The target is beta-hydroxyacyl-ACP dehydratase from Pseudomonadota.

Target sequence: MSPFPAPDALLPHRSPNLLISGLTACTADHVAAYAEIVPDQWYSDAKGGMPAWVGIELMAQAIAAFVGMEGRRNGRPPKIGYLLGTRAYRSEWPTFPAHTRIDIKAELVFRDDSGLGAFDCTLHHDGMQIADATLKVYETPDHE

Starting minibinder sequence: QTAAERFFTANAKEIRKDAVDLYEQLIKMAEKEGKEDIVKKLKKKLEELKNAPDDELPKVFGNAVLFFLN

Backbone model:
């Protein structure tokens, strides 16, 4: 059905820390993923929802999947990556309700030879943008 | 010294500032949710970020957010 590998083939993350459910698109400068929000997780609120601040991790895992896809296309193993931060994370929703689907988009804005990169990320539900951030990341070099 | 240690050392001022800003935002959000255990964990990590030597920042970052590991 999906032409993309499962997230556990692209990321080192495992349950309960692997939060994205799959990829829906991946190009040289863009990735789209989705997450099915499930209750009874370490982060869950009283209603089983994912608090909005966890959305940063959804964005970060989409970026990691983008890097993982690059590695597969070029025959390289997954790299260690670091989330350096974001200046502004905004979410219209305080919580992403249990049993909803959140769509994640990340677009590469900047990447240099030192390993510094930046991605413009958004979260969506039913086609409506509900969150955004620009995430800075560091990717270790392939040889170290 | 690893490539990560060199990168973080060379850019430590900006990296530390951005991480502190992120953790302060995360703490505020967790406080609104009433997640006291998470707030304590985030505050402890914020202190580690402020005080860690530049070349130890990669280790602190490795445990700071759910962006995992190997």

Every structure and change in binding described here is predicted by computation, not measured.

## Mutant 1: Ile38Met + Phe67Tyr

Per the model, Ile38Met + Phe67Tyr moves binding neither up nor down, so the starting design remains the current lead. In the binder's second helix, Met38 lies against target Trp42 and Trp53 as isoleucine did, one nonpolar side chain standing in for another. In the binder's C-terminal tail, Tyr67 gives up the phenylalanine's contact with target Leu83, at no apparent net cost.

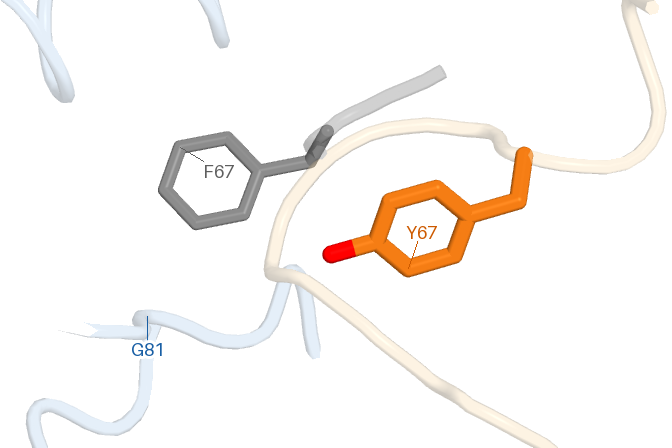
Phe67Tyr near target Gly81, with the old side chain in gray, the new one in orange and the target in blue. Here and below, any dashes link polar atoms that lie close in one sampled model; the discussion ignores those that don't recur across predictions.

## Mutant 2: Leu69Val + Asn70Ile

For Leu69Val + Asn70Ile, the computed verdict is neutral, and the pair is set aside. Neither of the binder's last two residues had a stable partner, and the replacements only graze the target, Val69 at Asn17 and Ile70 at Trp42. A hydrophobic side chain generally offers little unless it becomes buried.

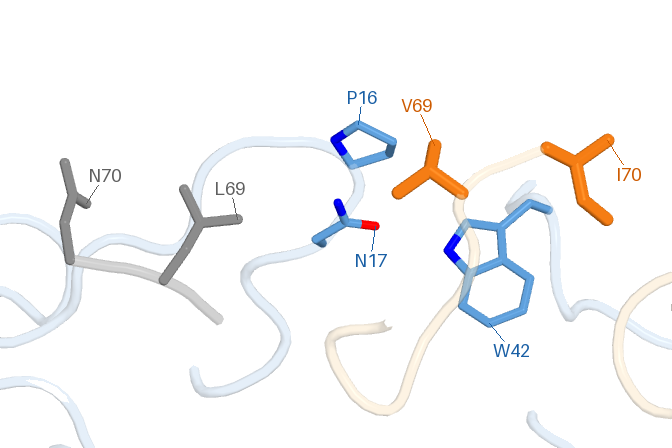
Leu69Val + Asn70Ile with target Pro16, Asn17 and Trp42.

## Mutant 3: Arg6Thr + Glu14Asp

Arg6Thr + Glu14Asp neither helps nor hurts predicted binding, so the current lead stands. Both mutations remove salt bridges from the binder's first helix: Arg6 paired with target Glu144, and Glu14 with target Arg87 and Lys136. Such pairs may be worth little because water competes for the charges, although new tail contacts with target Trp53 and Asn17 could also mask a loss.

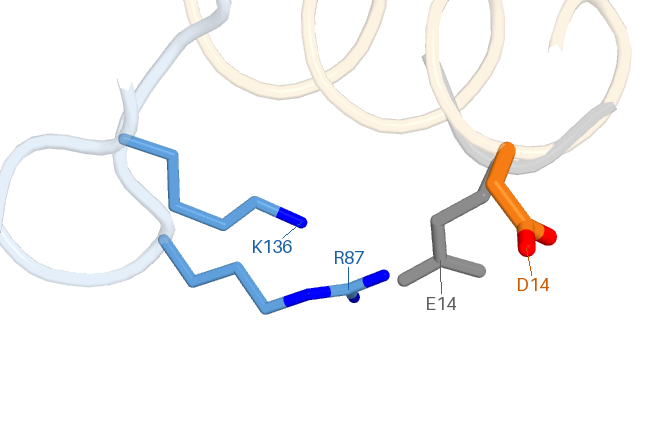
Glu14Asp with target Arg87 and Lys136.

## Mutant 4: Arg6Lys + Ala19Leu + Phe61Arg + Phe67Val

According to the prediction, Arg6Lys + Ala19Leu + Phe61Arg + Phe67Val makes the binder worse at holding the target, and it is dropped. Phe61, in the binder's third helix, covered target Tyr82, Leu83 and Leu84, whereas arginine only brushes Tyr82. Trading a ring for a charge beside this nonpolar strand is a plausible cause. However, binder Lys6 and Val67 also lose target Glu144 and Leu83, respectively, and the closer fit of binder Leu19 against Leu84 does not make up the difference.

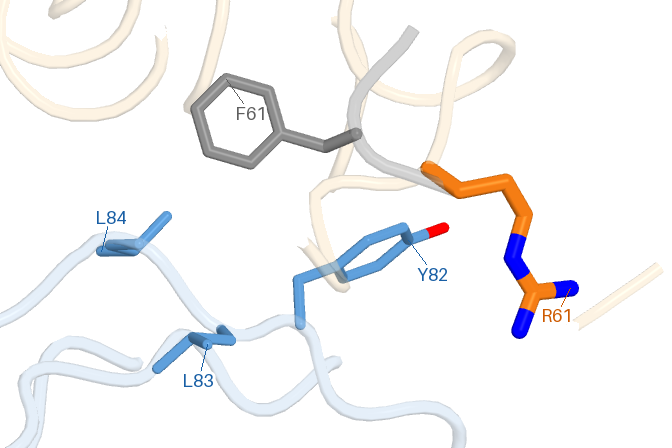
Phe61Arg with target Tyr82, Leu83 and Leu84.

## Mutant 5: Lys35Arg + Asn70Trp

Carrying Lys35Arg + Asn70Trp, the binder forms a stronger predicted interaction and becomes the current lead. In the loop after the first helix, Lys35 hydrogen-bonded to the backbone of target Ser44. Arginine, with its broad group of hydrogen-bond donors, reaches the backbone of Trp42 and Tyr43 as well.

Where Asn70 had no lasting contact, Trp70 nestles among target Pro12, Ile63, Ala64, Gly81 and Val137 and forms a backbone hydrogen bond with Gly81. Binder Leu66 also gains target Trp53, and Leu69 gains Tyr82. Either mutation could account for the improvement.

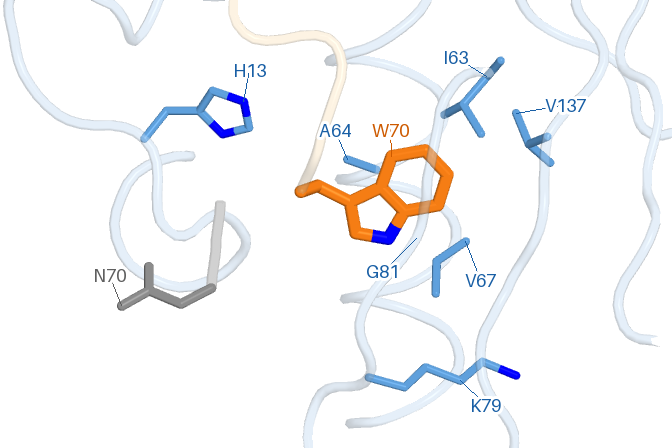
Asn70Trp with target residues including Ile63, Ala64, Gly81 and Val137.

## Mutant 6: Glu33Asp + Trp70Gln

With Glu33Asp + Trp70Gln, the binder is expected to bind about as tightly as the current lead, which is retained. Position 33, at the end of the first helix, only skims the target with either acid. Gln70 keeps none of the tryptophan's contacts, and the binder shifts on the target. The contacts do not explain why this costs so little, but the result suggests that Trp70 matters less than its extensive packing implies.

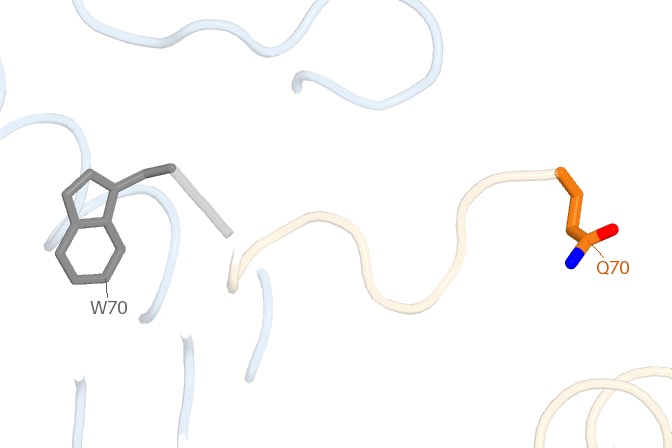
Trp70Gln, with no target residue near enough to be drawn.

## Mutant 7: Ile15Phe + Arg35Phe + Val65Asp + Trp70His

After Ile15Phe + Arg35Phe + Val65Asp + Trp70His, modelled binding moves sharply downward, and nothing is carried forward. Binder Phe15 preserves the contact with target Leu84. Phe35 rests on target Asp45 and Pro51, but its ring cannot supply the arginine's hydrogen bonds. In the tail, Asp65 loses the valine's contact with target Trp42, and His70 leaves the tryptophan's site, only grazing target Asn17. The lost hydrogen bonds and the new charge at 65 are reasonable suspects, though neither is tested alone.

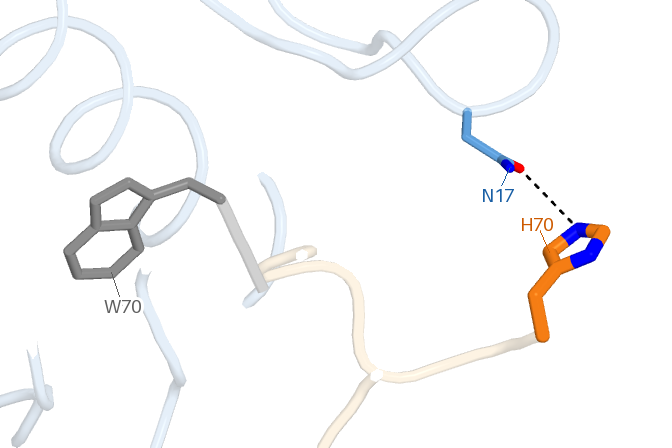
Trp70His with target Asn17.

## Mutant 8: Glu33Phe + Ile38Glu

The predicted verdict on Glu33Phe + Ile38Glu is destabilizing for binding, so the current lead stays. Binder Phe33 settles against target Pro94, which the glutamate hardly reached. Glu38 remains on target Trp53 but loses Trp42. Since methionine was tolerated at 38, the likely problem is a carboxylate against aromatic rings, where it would shed water without finding a countercharge.

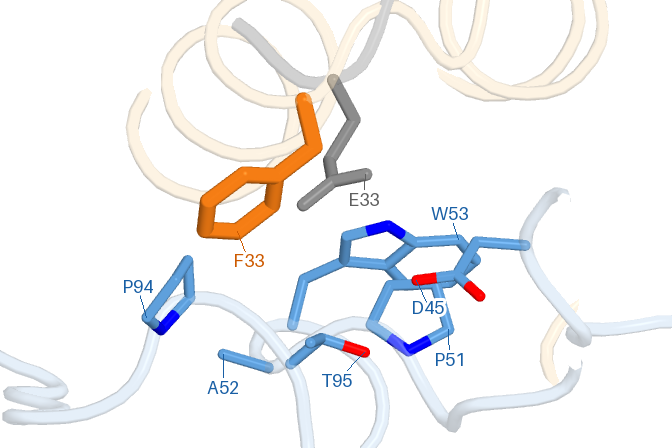
Glu33Phe with target residues including Pro51, Trp53 and Pro94.

## Mutant 9: Phe8Trp + Glu14Leu

Phe8Trp + Glu14Leu hurts computed binding and is discarded. In the first helix, Trp8 retains target Tyr82 and Leu84 and adds Tyr138, yet nearby binder Ala3 and Ala4 lose their contacts with Tyr138 and Tyr82. Leu14 cannot keep the salt bridge to target Lys136. Losing that bridge was tolerated in mutant 3, so the larger ring may be disturbing the helix's fit, although leucine could carry its own cost.

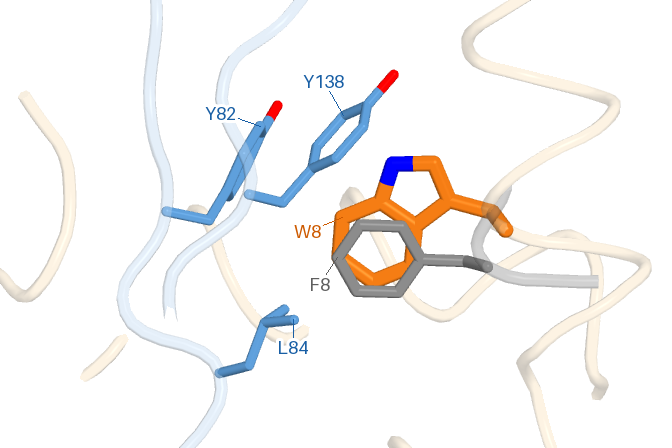
Phe8Trp with target Tyr82, Leu84 and Tyr138.

## Mutant 10: Ala19Gly + Phe68Ile

According to the prediction, Ala19Gly + Phe68Ile makes the binder better at holding the target, and both mutations enter the current lead. Their own contacts hardly explain why. Position 19, in the first helix, only brushes target Leu84 before and after, while tail position 68 adds faint contacts with target His13 and Asn17 to one with Glu57.

Elsewhere, binder Leu22 now meets target Gly85 and Gln25 hydrogen-bonds to the backbone of target Thr86, while binder Ile15, Leu26 and Phe61 lose some packing. Smaller side chains may let the helix settle differently along the target strand.

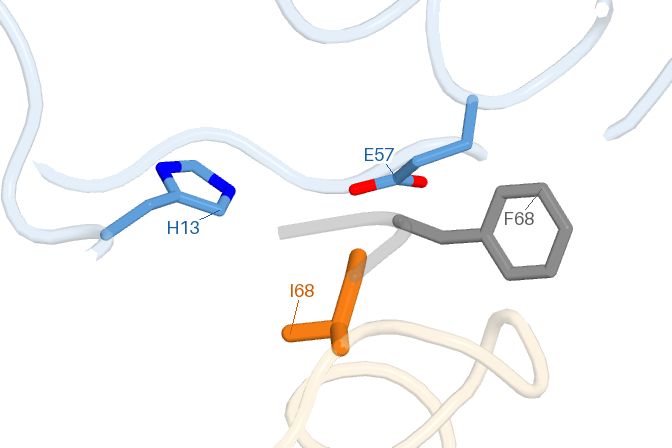
Phe68Ile with target His13 and Glu57.

## Mutant 11: Glu33Asp + Trp70Gln

Carrying Glu33Asp + Trp70Gln on this new background, the binder roughly matches the current lead in predicted binding, and the pair is not adopted. Asp33 stays at the fringe of target Pro51 and Trp53. Binder Trp70 was resting only on target Pro12 here, and glutamine loses that contact. Once more, the terminal ring appears dispensable.

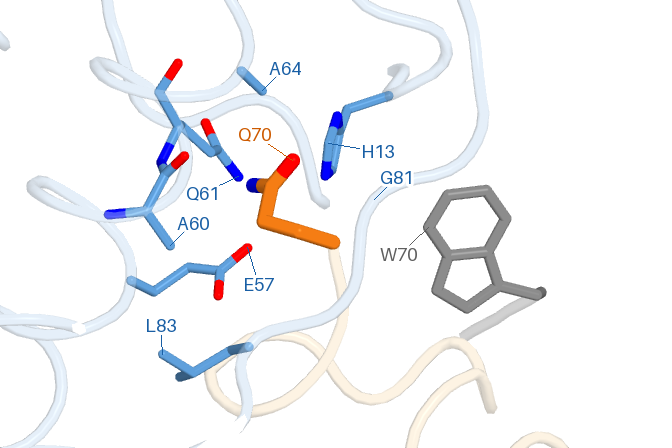
Trp70Gln with target residues including His13, Glu57, Ala64 and Gly81.

## Mutant 12: Phe8Leu + Gln25Val

With Phe8Leu + Gln25Val, the binder is expected to bind far less tightly, so the current lead is kept. Binder Phe8 spanned target Tyr82, Leu84 and Tyr138, whereas leucine reaches only Tyr82. Val25 has no side-chain amide to bond with the backbone of target Thr86 and merely skims Tyr89. Loosening the first helix at two separate places may explain the size of the loss, but each mutation's share is unknown.

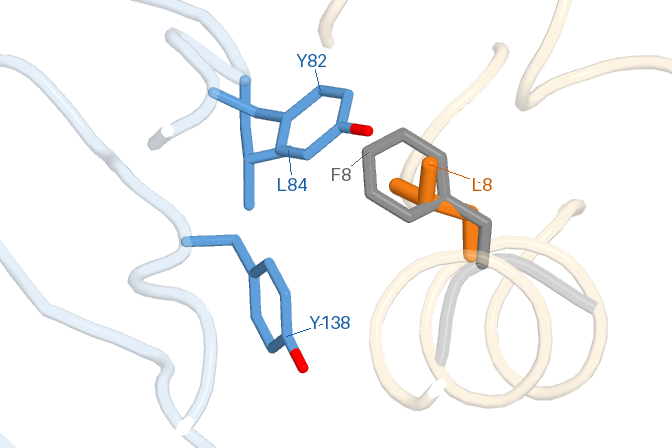
Phe8Leu with target Tyr82, Leu84 and Tyr138.

## Mutant 13: Phe7Leu + Phe67Leu

Per the model, binding moves downward after Phe7Leu + Phe67Leu, and neither is kept. In the first helix, Leu7 still touches target Ser114, Leu116 and Tyr138, but the backbone of binder Ala3 loses its hydrogen bond to Tyr138. In the tail, Leu67 lets go of target Glu57. Leucine may fill these sites less well than a flat ring, even where its neighbors are unchanged.

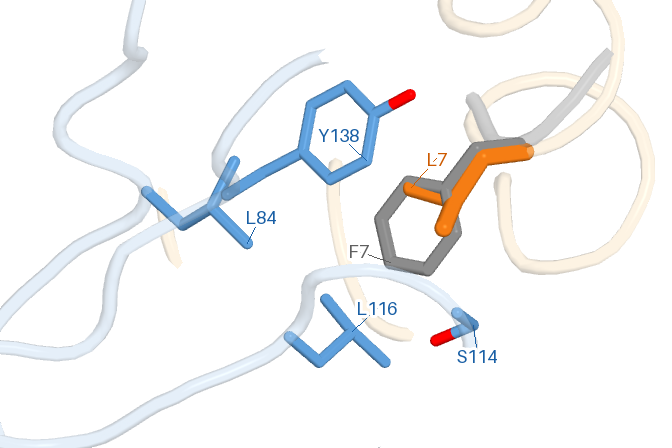
Phe7Leu with target Leu84, Ser114, Leu116 and Tyr138.

## Mutant 14: Ala3Glu + Leu66Gln

Ala3Glu + Leu66Gln is computed to destabilize binding and is left behind. At the start of the first helix, Glu3 stays against target Pro141 but loses the backbone hydrogen bonds to Tyr138 and Glu144, perhaps because Glu144 repels it. In the tail, polar Gln66 abandons the leucine's place on target Trp42 and Trp53 and only brushes His13 and Asn17. Either loss could be responsible.

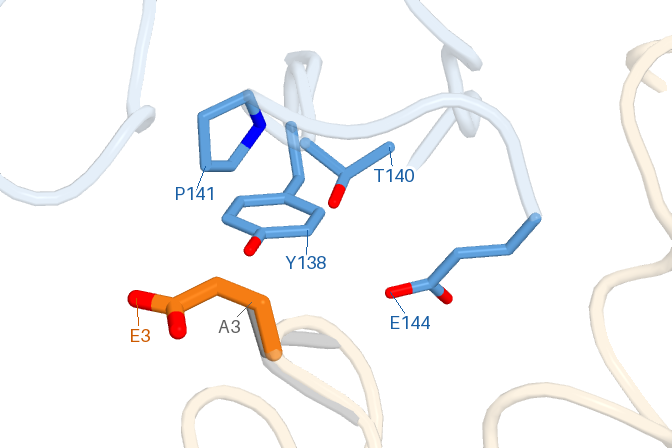
Ala3Glu with target Tyr138, Thr140, Pro141 and Glu144.

## Mutant 15: Lys17Glu + Glu33Asp + Leu42Phe + Leu66Met

Lys17Glu + Glu33Asp + Leu42Phe + Leu66Met helps predicted binding, and this mutant becomes the current lead. Glu17, in the first helix, has no stable partner, but the swap removes a positive charge from beside target Arg87. Asp33 remains peripheral. In the second helix, binder Phe42 reaches target Trp53, which leucine did not, and flexible Met66 adds target Tyr43 and Glu57 to its predecessor's Trp42 and Trp53.

Binder Leu26 and Lys41 also join in around these tryptophans. Fuller burial of the aromatic patch and reduced repulsion are both plausible, but their effects cannot be separated.

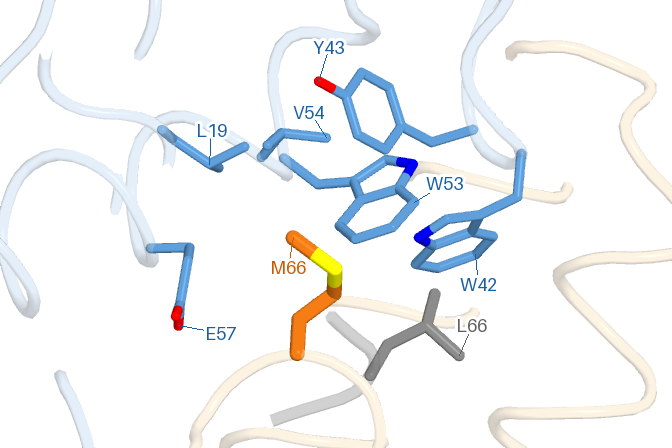
Leu66Met with target residues including Trp42, Tyr43, Trp53 and Glu57.

## Mutant 16: Leu49Ile + Gly62Glu

According to the prediction, Leu49Ile + Gly62Glu makes the binder no better or worse at holding the target, so the current lead stands. Position 49, in the second helix, has no lasting target contact in either form. In the third helix, Glu62 leans on and hydrogen-bonds to target Tyr82, which glycine scarcely met. The cost of fixing a flexible, well-hydrated side chain in place may cancel that gain.

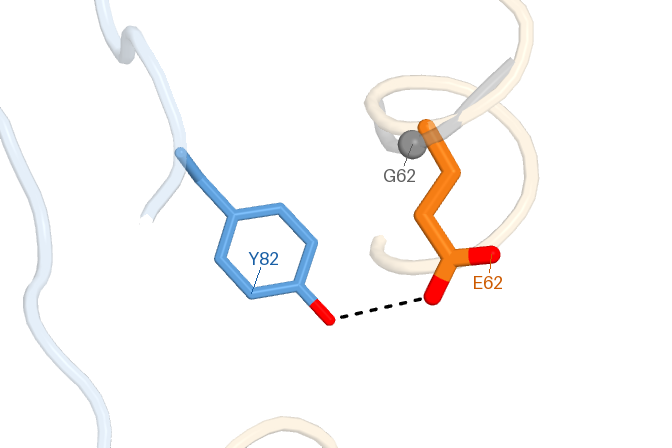
Gly62Glu with target Tyr82.

## Mutant 17: Asp21Ala + Pro58Val

Carrying Asp21Ala + Pro58Val, the binder forms a modelled interaction on a par with that of the current lead and does not replace it. Position 21, in the first helix, only skirts target Thr86 and Arg87 either way. In the third helix, Val58 takes over the proline's contact with target Tyr82, suggesting that either compact nonpolar side chain serves.

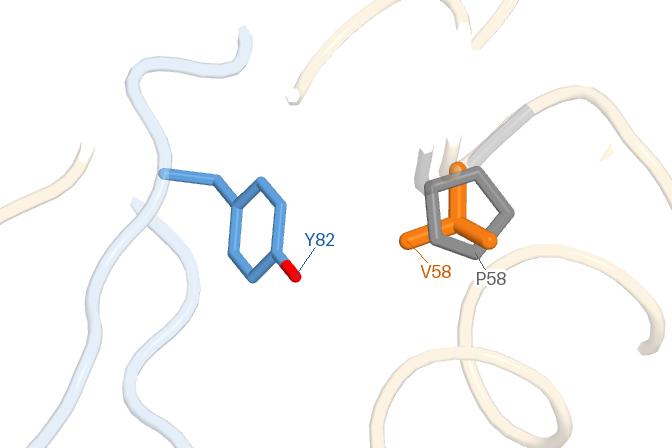
Pro58Val with target Tyr82.

## Mutant 18: Pro58Val + Trp70Gln

With Pro58Val + Trp70Gln, the binder is expected to bind about as tightly, and the current lead is unchanged. Binder Val58 again sits on target Tyr82, while Gln70 gives up target Pro12, Ala64, Gly81 and Val137. The contacts alone would suggest a loss; one possibility is that a mobile chain end gains little overall from being pinned down.

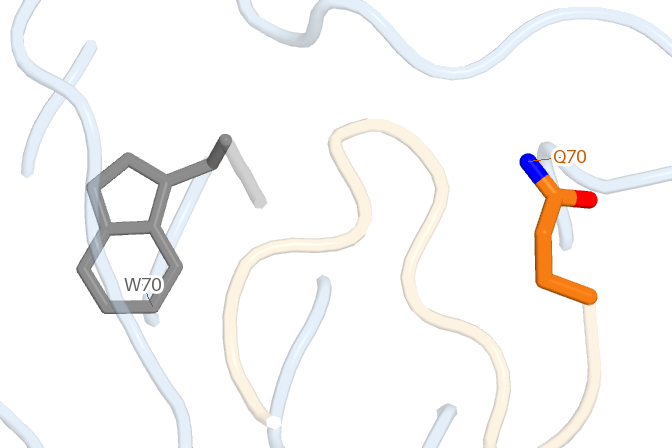
Trp70Gln, with no target residue within drawing range.

## What this target wants

The best design overall is mutant 15, predicted to bind far better than the start. It carries Lys17Glu + Ala19Gly + Glu33Asp + Lys35Arg + Leu42Phe + Leu66Met + Phe68Ile + Asn70Trp, and its interface is modelled with confidence.

Final sequence: QTAAERFFTANAKEIREDGVDLYEQLIKMAEKDGREDIVKKFKKKLEELKNAPDDELPKVFGNAVMFILW

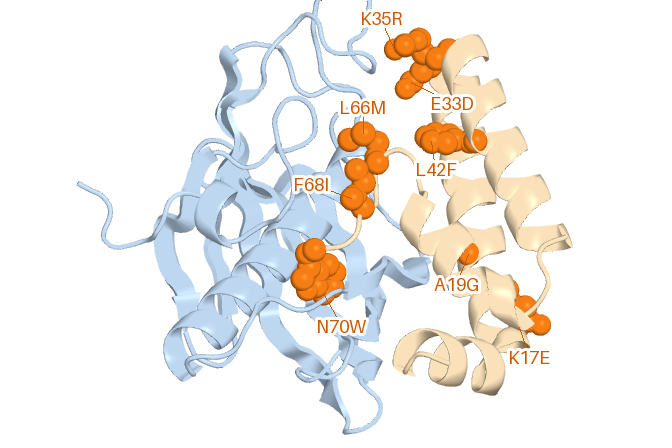
The final complex, with the target in pale blue, the binder in pale orange and side chains that differ from the start as orange spheres.

The predictions favor a binder that covers two largely nonpolar patches, although mutations always came in groups and individual roles are inferred. Around target Tyr82, Leu84, Leu116 and Tyr138, they favor phenylalanine at binder positions 7, 8 and 61, with a small alanine at 3. Around target Trp42 and Trp53, they favor hydrophobic binder residues such as Ile38, Phe42, Val65 and Met66. They also favor hydrogen-bond donors that reach the target backbone, as binder Arg35 and Gln25 do, and no positive charge at 17 beside target Arg87.

Binder positions 58 and 70 appear more forgiving, as do the salt bridges from 6 and 14. The changes to avoid are those found in mutants with weaker predicted binding: charged or polar residues at 3, 38, 61, 65 or 66, leucine in place of the rings at 7 or 8, tryptophan at 8, and loss of the donors at 25 or 35.